A phenylalanine is the most distinctive residue at this site on the blue light sensor protein from Comamonadaceae. Its ring sits on a strand just ahead of an acidic loop, and the site also takes in a helix that begins with small residues and continues into positively charged ones.

The target sequence: MNNEVLSQFAYHSTLAGGHGATCVGAIIKAARAFNATHGITGVLLFDGERFCQYIEGAPGALDTLVRRIRRDARHKDVVTLLHEPLYGGRRYPSWSMAFSDVDEDAIIGQMMASTPHAALALLKDRHLTLDIG

The starting binder, a 123-residue nanobody: QVQLQESGGGLVQAGGSLRLSCAASERAENILFMGWFRQAPGREREFLAQINWKSGRTYYAESVKDRTTISRDNAKNTVYLEMNNLNADDTGIYFCAALINVPGRRYDVDDYWGQGTQVTVSS

This is the structural model for those sequences.
């Protein structure tokens, strides 16, 4: 039995037109620091044009982060895939990210063409196959 | 440390063209994107163009796409910006930028920026 009270959130979005992929490094550094401090775990994919992220954590911290994500002008067309309580404990031991070149792997495009639950399955499966550590 | 070195700036006549280059001190396999930004006096930095290093796919800001070309030379780790039909609004500092995957770590990327090169458009 897991006594930790958790929420989970997943979305995909598009990098805003006034920003290039070369601005993403700073975004990643800030996200890594915030998530480590606030106990947010999960995974972020970036393919050069689009983001997809799954995050989990305590409801208060997660809801704060969700509001920041929705207001962040550096991306647009935010589509919620999942925003629910999480039962059975965390799925990820930390927060990590991966680059998935859109020209070699169309996973985020496939996710955008899928139902939310199918998109989540693709994300979870892809993260496991991308982990090289 | 990754270093980006811009060149090709200077004074250009209105209606003329600029051709900038930027060489990266990083191995090509670690470069994800290279691109160009500019900053006019008193304004925020503005995205112009970028290129996916492996595929060669190009991306342009709508405001300049009709007169701008980005290209690369993989052997020299160099990105180029060509912009035609210049006017006074194109005056500013032009920055090269790169998104780099840290060697051997898929989960660690950084962005790097050049010092910038001044372009001044005279009438």
């Amino acid at each position: 039995m897991n006594n930790e009270v958790l929420s989970q959130f997943a979305y995909h979005s598009t990098l805003a037109g006034g920003h290039g992929a070369t601005c993403v490094g700073a975004i990643i550094k800030a996200a890594r620091a915030f998530n480590a401090t606030h106990g947010i775990t999960g995974v972020l994919l970036f393919d050069g044009e689009r983001f997809c992220q799954y995050i989990e954590g305590a409801p208060g911290a997660l809801d704060t982060l969700v509001r920041r994500i929705r207001r962040d002008a550096r991306h647009k067309d935010v589509v919620t895939l999942l925003h629910e309580p999480l039962y059975g404990g965390r799925r990820y031991p930390s927060w990590s990210m991966a680059f998935s070149d859109v020209d070699e792997d169309a996973i985020i495009g496939q996710m955008m063409a899928s139902t939310p639950h199918a998109a989540l399955a693709l994300l979870k499966d892809r993260h496991l196959t991308l982990d090289i550590g | 440390q990754v270093q980006l070195q811009e060149s090709g700036g200077g004074l250009v006549q209105a209606g003329g063209s600029l051709r900038l280059s930027c060489a990266a001190s990083e191995r090509a396999e670690n470069i994800l994107f290279m691109g160009w930004f500019r900053q006019a006096p008193g304004r925020e930095r503005e995205f112009l163009a970028q290129i996916n290093w492996k595929s060669g796919r190009t991306y342009y800001a709508e405001s300049v796409k009709d007169r701008t070309t980005i290209s690369r030379d993989n052997a020299k780790n160099t990105v180029y910006l060509e912009m035609n039909n210049l006017n006074a609004d194109d005056t500013g500092i032009y920055f090269c930028a790169a998104l780099i995957n840290v060697p051997g770590r898929r989960y660690d990327v950084d962005d790097y920026w050049g010092q910038g090169t001044q372009v001044t458009v005279s009438s």

Residues are numbered sequentially along each chain, with no antibody numbering scheme. All structures and binding outcomes here come from computation, and none has been measured. Each trial mutates the binder and is compared with the baseline, the best design up to that point.

Problem: What's the verdict on A97L with L99Q?

Solution: Very unfavourable, with much weaker predicted binding. The binder's Ala97 and Leu99, both in CDR3, rest against Thr22 on the target helix. The mutations add bulk at one and a polar amide at the other, and no reliable complex emerges. Crowding or lost hydrophobic contact could be responsible. The baseline stays.

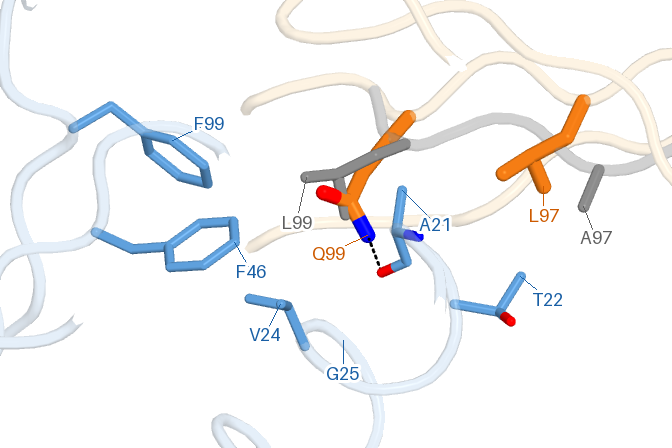
L99Q and A97L near target Ala21, Thr22, Val24 and Phe99, with old side chains gray, new ones orange and target residues blue. Here and below, any dashes link polar atoms that lie close in one sampled model; the text follows the consensus of the predictions, so the two can differ.

Problem: Is predicted binding lower or higher after F33L and L99T?

Solution: Lower. In CDR1, the binder's Phe33 spans target Ala21, Gly48 and Phe99, whereas leucine keeps only Ala21. Threonine at binder position 99 merely grazes the helix, and CDR2 loses hydrogen bonds to target Asp101 and Asp103. Both replacements are smaller and probably leave the surface underfilled. Neither is kept.

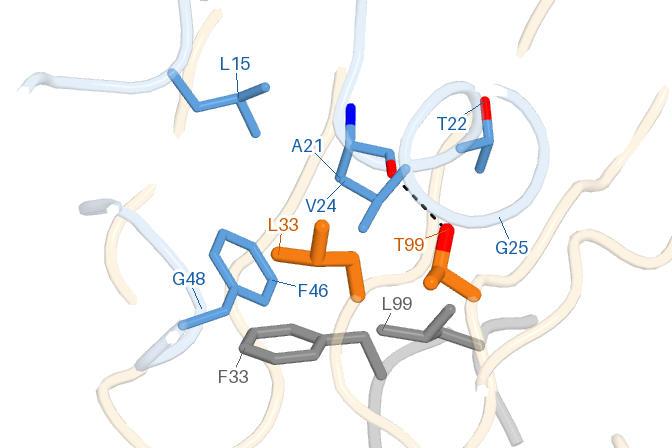
F33L and L99T beside target Ala21, Thr22, Phe46 and Gly48.

Problem: Do L32I and Y107K push the predicted affinity up or down?

Solution: Neither direction, it seems. Isoleucine at CDR1 position 32 touches target Phe99 just as leucine does. In CDR3, lysine gives up the binder tyrosine's contacts with target Met97, Ala98 and Asp131 and touches Gly133 instead. The backbone hydrogen bond to target Arg32 survives, as it needs no particular side chain. Gains and losses elsewhere may balance out, and the baseline is unchanged.

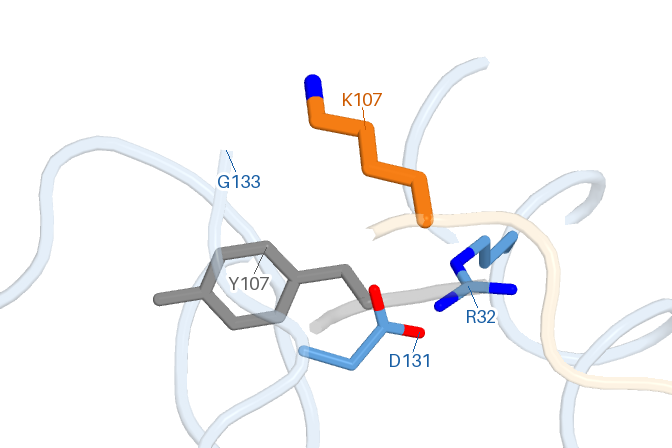
Y107K near target Arg32, Asp131 and Gly133, with the old binder laid onto the new pose.

Problem: Gain, loss or no change from L99D with D110L?

Solution: A large predicted loss. The binder's Leu99 leans on target Thr22, and its Asp110, also in CDR3, forms a salt bridge with target Lys29. The pair puts a charge where there was hydrophobic packing and a hydrocarbon where there was a charge pair. Either could explain why the model cannot place this variant with confidence. Both are dropped.

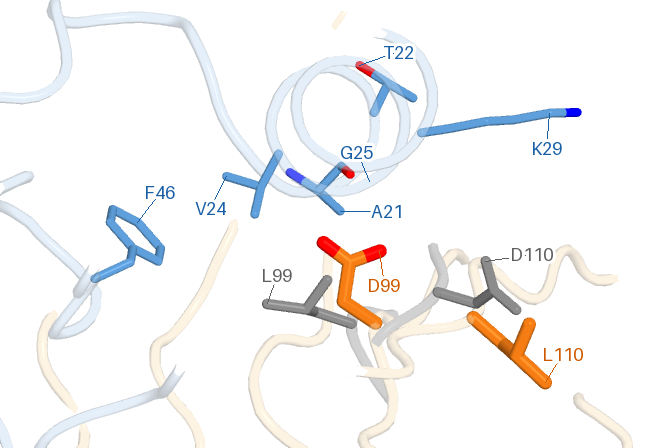
L99D and D110L along the target helix bearing Thr22, Val24 and Lys29.

Problem: Do G35D and D110W reduce how well the binder holds onto the target?

Solution: Yes, the predicted hold is greatly reduced, with no dependable pose. The binder's Gly35, in CDR1, only brushes target Thr22, and there may be little room there for a side chain, especially a charged one. Tryptophan, meanwhile, cannot replace the salt bridge to target Lys29. The baseline stands.

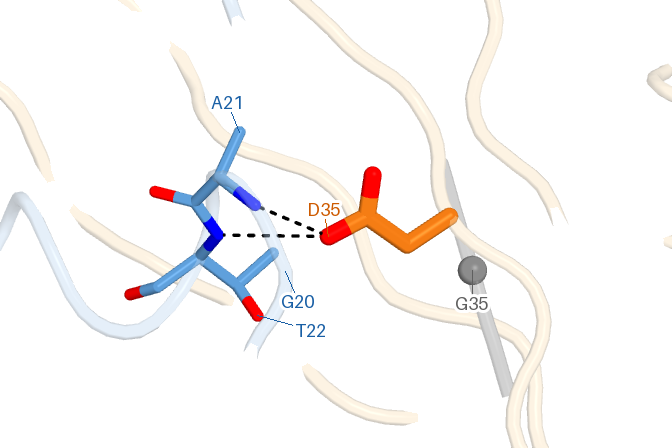
G35D next to target Gly20, Ala21 and Thr22.

Problem: If we swap in Y59F and L99A, does the binder hold on any differently?

Solution: Yes, it is predicted to lose much of its hold. The binder's Tyr59, in CDR2, lies against target Glu49 and hydrogen-bonds to it. Phenylalanine lacks the hydroxyl for that bond, while alanine removes most of the leucine facing target Thr22. The complex becomes too uncertain to show which matters more, and neither mutation stays.

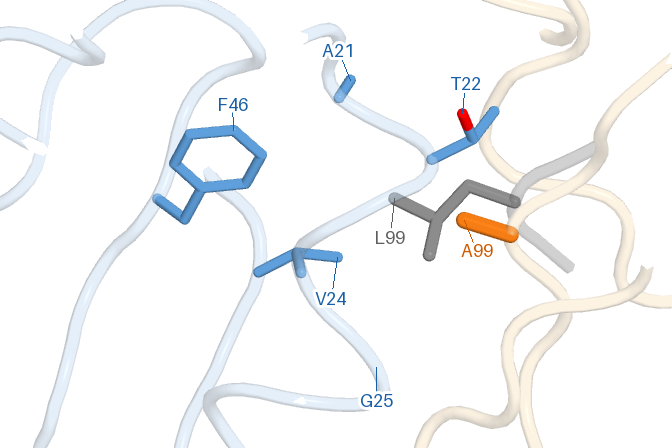
L99A opposite target Ala21, Thr22, Val24, Gly25 and Phe46.

Problem: What's the verdict on R57K with D110Y?

Solution: Strongly unfavourable for predicted binding. The binder's Arg57, in CDR2, makes a salt bridge with target Asp103. Lysine keeps the charge but lacks arginine's broad hydrogen-bonding tip, and tyrosine removes the charge that pairs with target Lys29. No convincing pose results. Since the two come together, this does not show that lysine alone would be harmful. We keep the baseline.

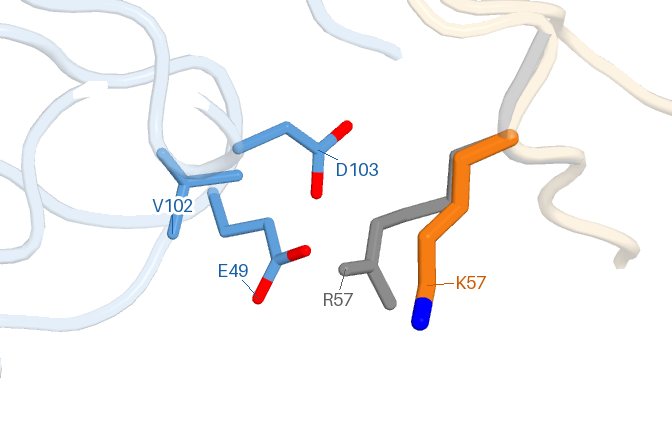
R57K near target Glu49, Val102 and Asp103, with the variant laid onto the earlier design's pose.

Problem: Is modelled binding lower or higher after N52L and R57Q?

Solution: Much lower. Both CDR2 residues face the target's acidic loop, where the binder's Asn52 hydrogen-bonds to Asp101 and its Arg57 pairs with Asp103. Leucine's side chain cannot donate a hydrogen bond and glutamine is uncharged, so the loop probably loses suitable partners. The binder finds no clear placement, and the pair is discarded.

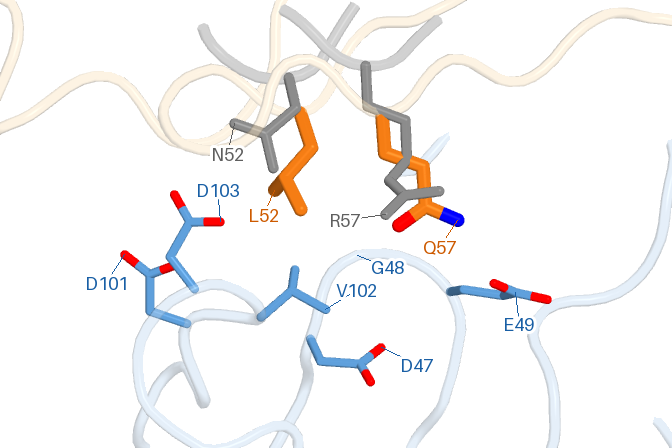
N52L and R57Q beside target Glu49, Asp101 and Asp103.

Problem: Do G35N and D111T push the expected affinity up or down?

Solution: Down. The binder's Asp111, in CDR3, sits against target Gly25 and hydrogen-bonds to the backbone of Ala26. A branched, neutral threonine may fit that spot poorly, and asparagine adds bulk near target Thr22 where glycine has none. Without a trustworthy pose, these remain guesses. The baseline stays.

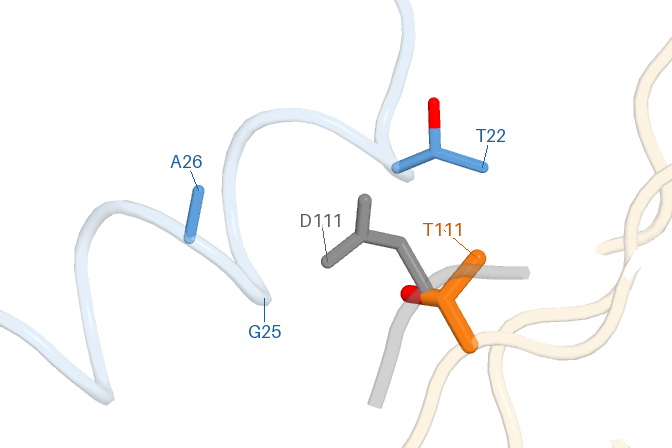
D111T near target Thr22, Gly25 and Ala26.

Problem: Gain, loss or no change from S55E with Y107H?

Solution: A predicted loss. The binder's Ser55, in CDR2, hydrogen-bonds to target Asp103, whereas glutamate brings a negative charge close to both Asp101 and Asp103. The bond from binder Asn52 to Asp101 also disappears. Histidine keeps the backbone bond to target Arg32 but trades tyrosine's packing for contact with Ile132. Repulsion is a plausible cause, though it isn't tested alone. Neither is adopted.

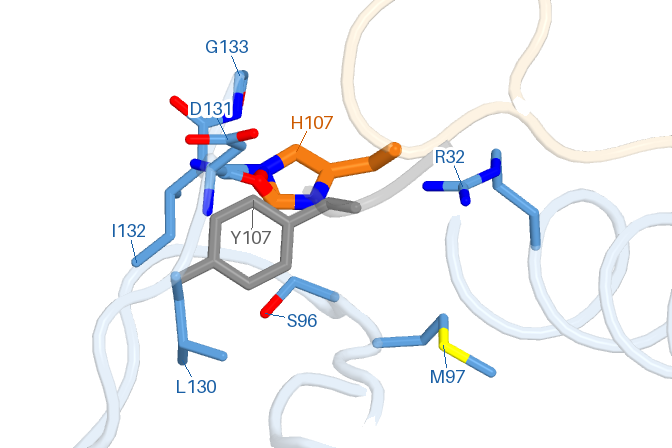
Y107H among target Arg32, Met97, Asp131 and Ile132.

Problem: Do A97L and L99K reduce the binder's hold on the target?

Solution: Yes, the computed hold falls sharply, and no credible complex forms. Beside target Thr22, the binder's small Ala97 grows again and its Leu99 becomes charged. With glutamine, threonine, aspartate, alanine and lysine all appearing in losing pairs, position 99 seems to prefer a sizeable hydrophobic side chain. The baseline is retained.

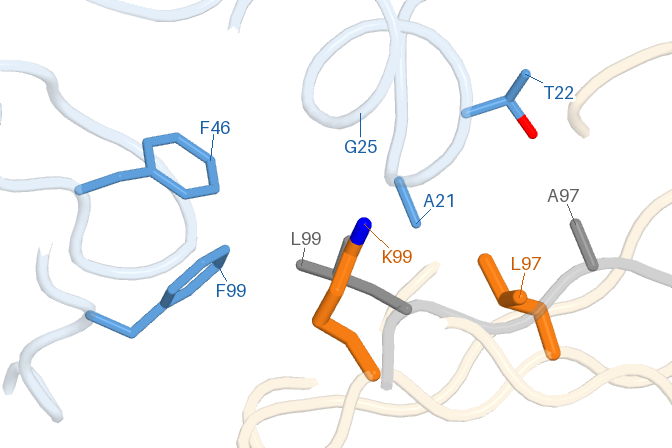
L99K and A97L near target Ala21, Thr22, Phe46 and Phe99.

Problem: If we swap in S55R and R106W, does the binder hold on any differently?

Solution: Yes, it is predicted to hold on better. The binder's Arg106, in CDR3, hardly reaches target Leu130 and Asp131, while tryptophan settles against both and against His127. Arginine at binder position 55 still touches target Asp103 but loses serine's hydrogen bond. The broad ring's added packing is the likelier explanation, and both mutations enter the baseline.

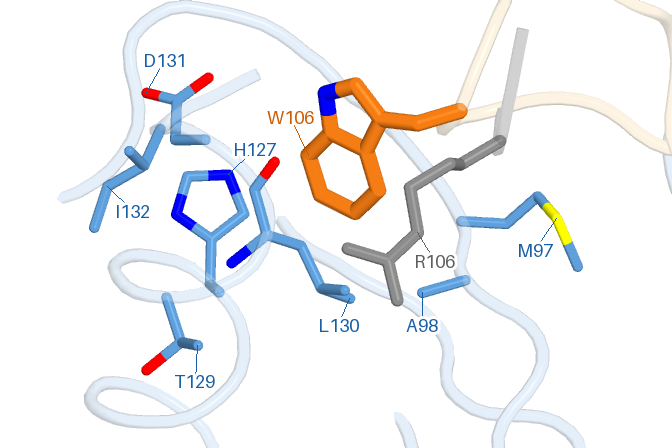
R106W beside target His127, Leu130 and Asp131.

Problem: What's the verdict on W106R with D111E?

Solution: Very unfavourable, with far weaker predicted binding and no secure pose. Restoring arginine removes the ring that covers target His127, Leu130 and Asp131. Glutamate preserves the charge of binder Asp111, but may be too long for its seat against target Gly25 and Ala26. The starting design docks with Arg106, which casts some suspicion on the glutamate. The baseline keeps Trp106 and Asp111.

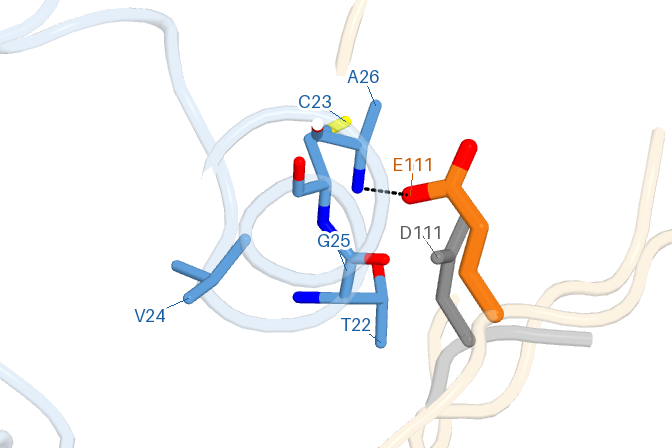
D111E along the target helix from Thr22 to Ala26.

Problem: Is predicted binding lower or higher after N52G and A98P?

Solution: Far lower. Glycine removes the binder side chain that hydrogen-bonds to target Asp101. The binder's Ala98 scarcely meets target Thr22, but proline there restricts the backbone and could distort the base of CDR3. The model offers no firm pose to tell these ideas apart, and both mutations are set aside.

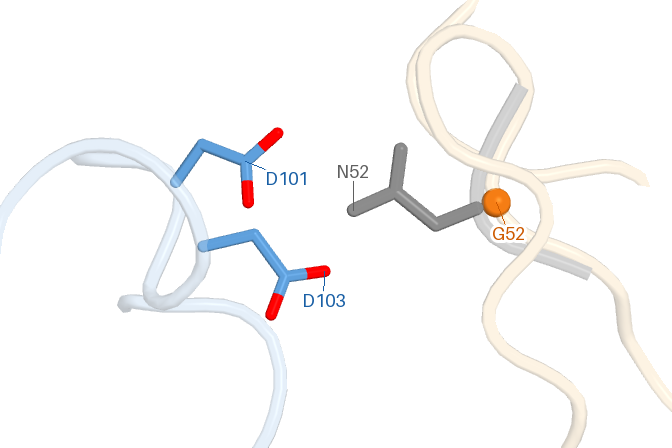
N52G near target Asp101 and Asp103.

Problem: Do K54R and R55S push the predicted affinity up or down?

Solution: Up. Arginine at CDR2 position 54 keeps lysine's salt bridge to target Glu104, though not its packing. Returning position 55 to serine restores the hydrogen bond to target Asp103, suggesting that a small donor suits this spot. Elsewhere, binder Trp106 gains contact with target Ile132, and binder Arg57 loses a salt bridge to target Glu49. Credit can't be divided, and both mutations carry forward.

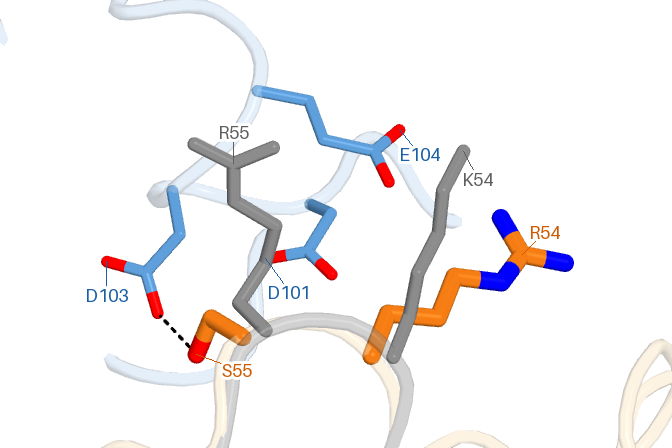
R55S and K54R facing target Asp101, Asp103 and Glu104.

Problem: Gain, loss or no change from R57L with R105K?

Solution: A large predicted loss, with the docking left unresolved. Leucine cannot form the salt bridge that binder Arg57 makes with target Asp103. In CDR3, binder Arg105 lies near the like-charged target Arg32, and lysine keeps that positive charge. The lost bridge looks the more probable cause, though it isn't isolated. The baseline stays.

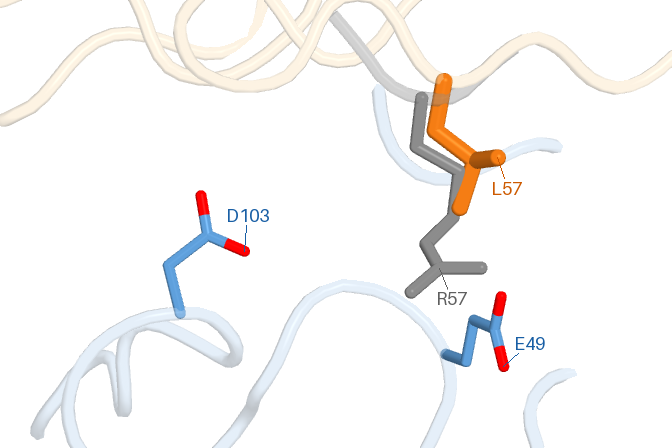
R57L near target Glu49 and Asp103.

Problem: Do G35N and Y107F reduce how well the binder holds on?

Solution: Yes, the modelled hold is much reduced, and no pose is reliable. The binder's Tyr107 lies against target Ser96, Met97, Ala98 and Leu130, with a backbone bond to Arg32. Phenylalanine could in principle preserve most of that, and even lysine is tolerated there in an earlier pair. Suspicion therefore leans toward crowding at binder position 35, near target Thr22. Neither mutation is kept.

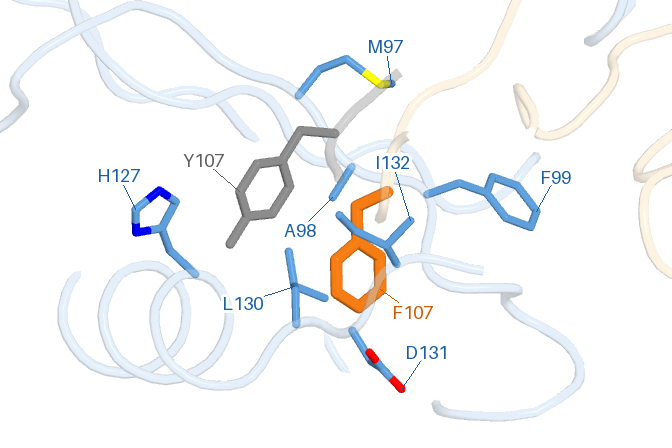
Y107F near target Met97, Ala98 and Leu130, with the variant laid onto the earlier design's pose.

Problem: If we swap in A28S and L32K, does the binder hold on any differently?

Solution: Yes, its predicted hold improves. CDR1 position 28 makes no lasting target contact either way, and Lys32 touches target Phe99 as leucine does, presumably through its hydrocarbon stem. These local contacts don't explain the gain. Farther away, binder Leu99 picks up target Val24 and Phe99, and binder Tyr107 forms a backbone-to-backbone hydrogen bond with Phe99. Some contacts go, including the bond from binder Asp111 to target Ala26. Both mutations join the baseline.

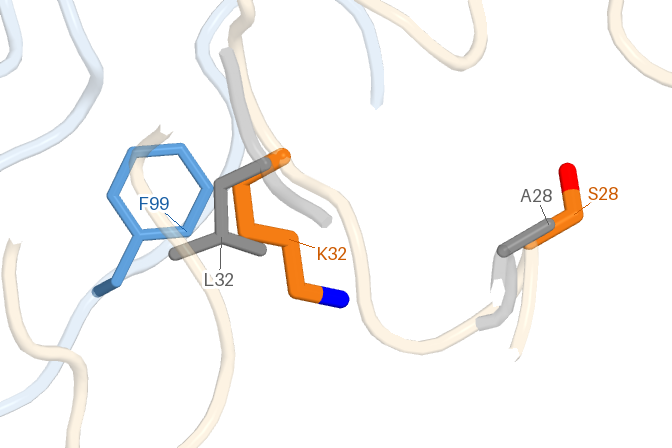
L32K and A28S, shown with target Phe99.

That baseline is the best design overall. It differs from the start by A28S, L32K, K54R and R106W, has a confidently modelled interface, and is predicted to bind far better.

Its sequence: QVQLQESGGGLVQAGGSLRLSCAASERSENIKFMGWFRQAPGREREFLAQINWRSGRTYYAESVKDRTTISRDNAKNTVYLEMNNLNADDTGIYFCAALINVPGRWYDVDDYWGQGTQVTVSS

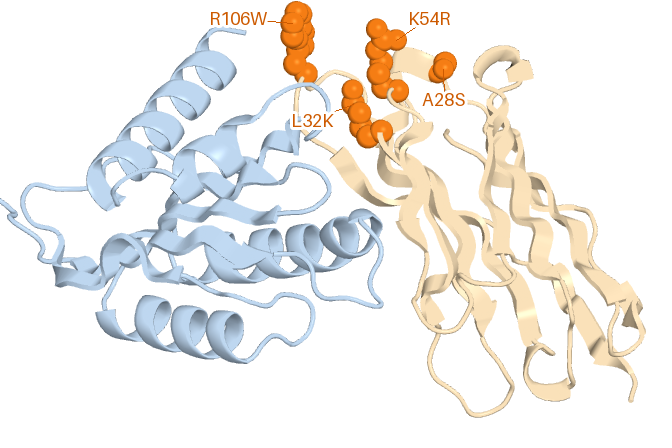
The whole final complex, with the target pale blue, the binder pale orange and the side chains that differ from the start as orange spheres.

So what does this target want? The mutations all come in pairs, so each preference is an inference. Around target Ala21, Thr22 and Phe99, the predictions favor substantial hydrophobic side chains, supplied by binder Phe33 and Leu99, with small neighbours at Gly35, Ala97 and Ala98. Binder position 32 is more flexible, reaching Phe99 with leucine, isoleucine or lysine. Tryptophan is favored at binder position 106, near the target's C-terminus, although its exact partners shift and it ends up against Gly133. Next to it, binder Tyr107 contributes packing and a backbone hydrogen bond.

For the target's acidic residues, the predictions favor donors and positive charges in CDR2: Asn52 for Asp101, Ser55 and Arg57 for Asp103, Arg54 for Glu104, and Tyr59 with Arg57 for Glu49. The basic part of the helix calls for the opposite charge. In the best design, binder Asp110 and Asp111 pair with target Lys29, and binder Asp108 with target Arg32.

The predictions argue against shrinking binder Leu99 or making it polar, adding bulk beside target Thr22, placing a negative charge against the acidic loop, and replacing the binder's salt-bridging residues with hydrophobic ones.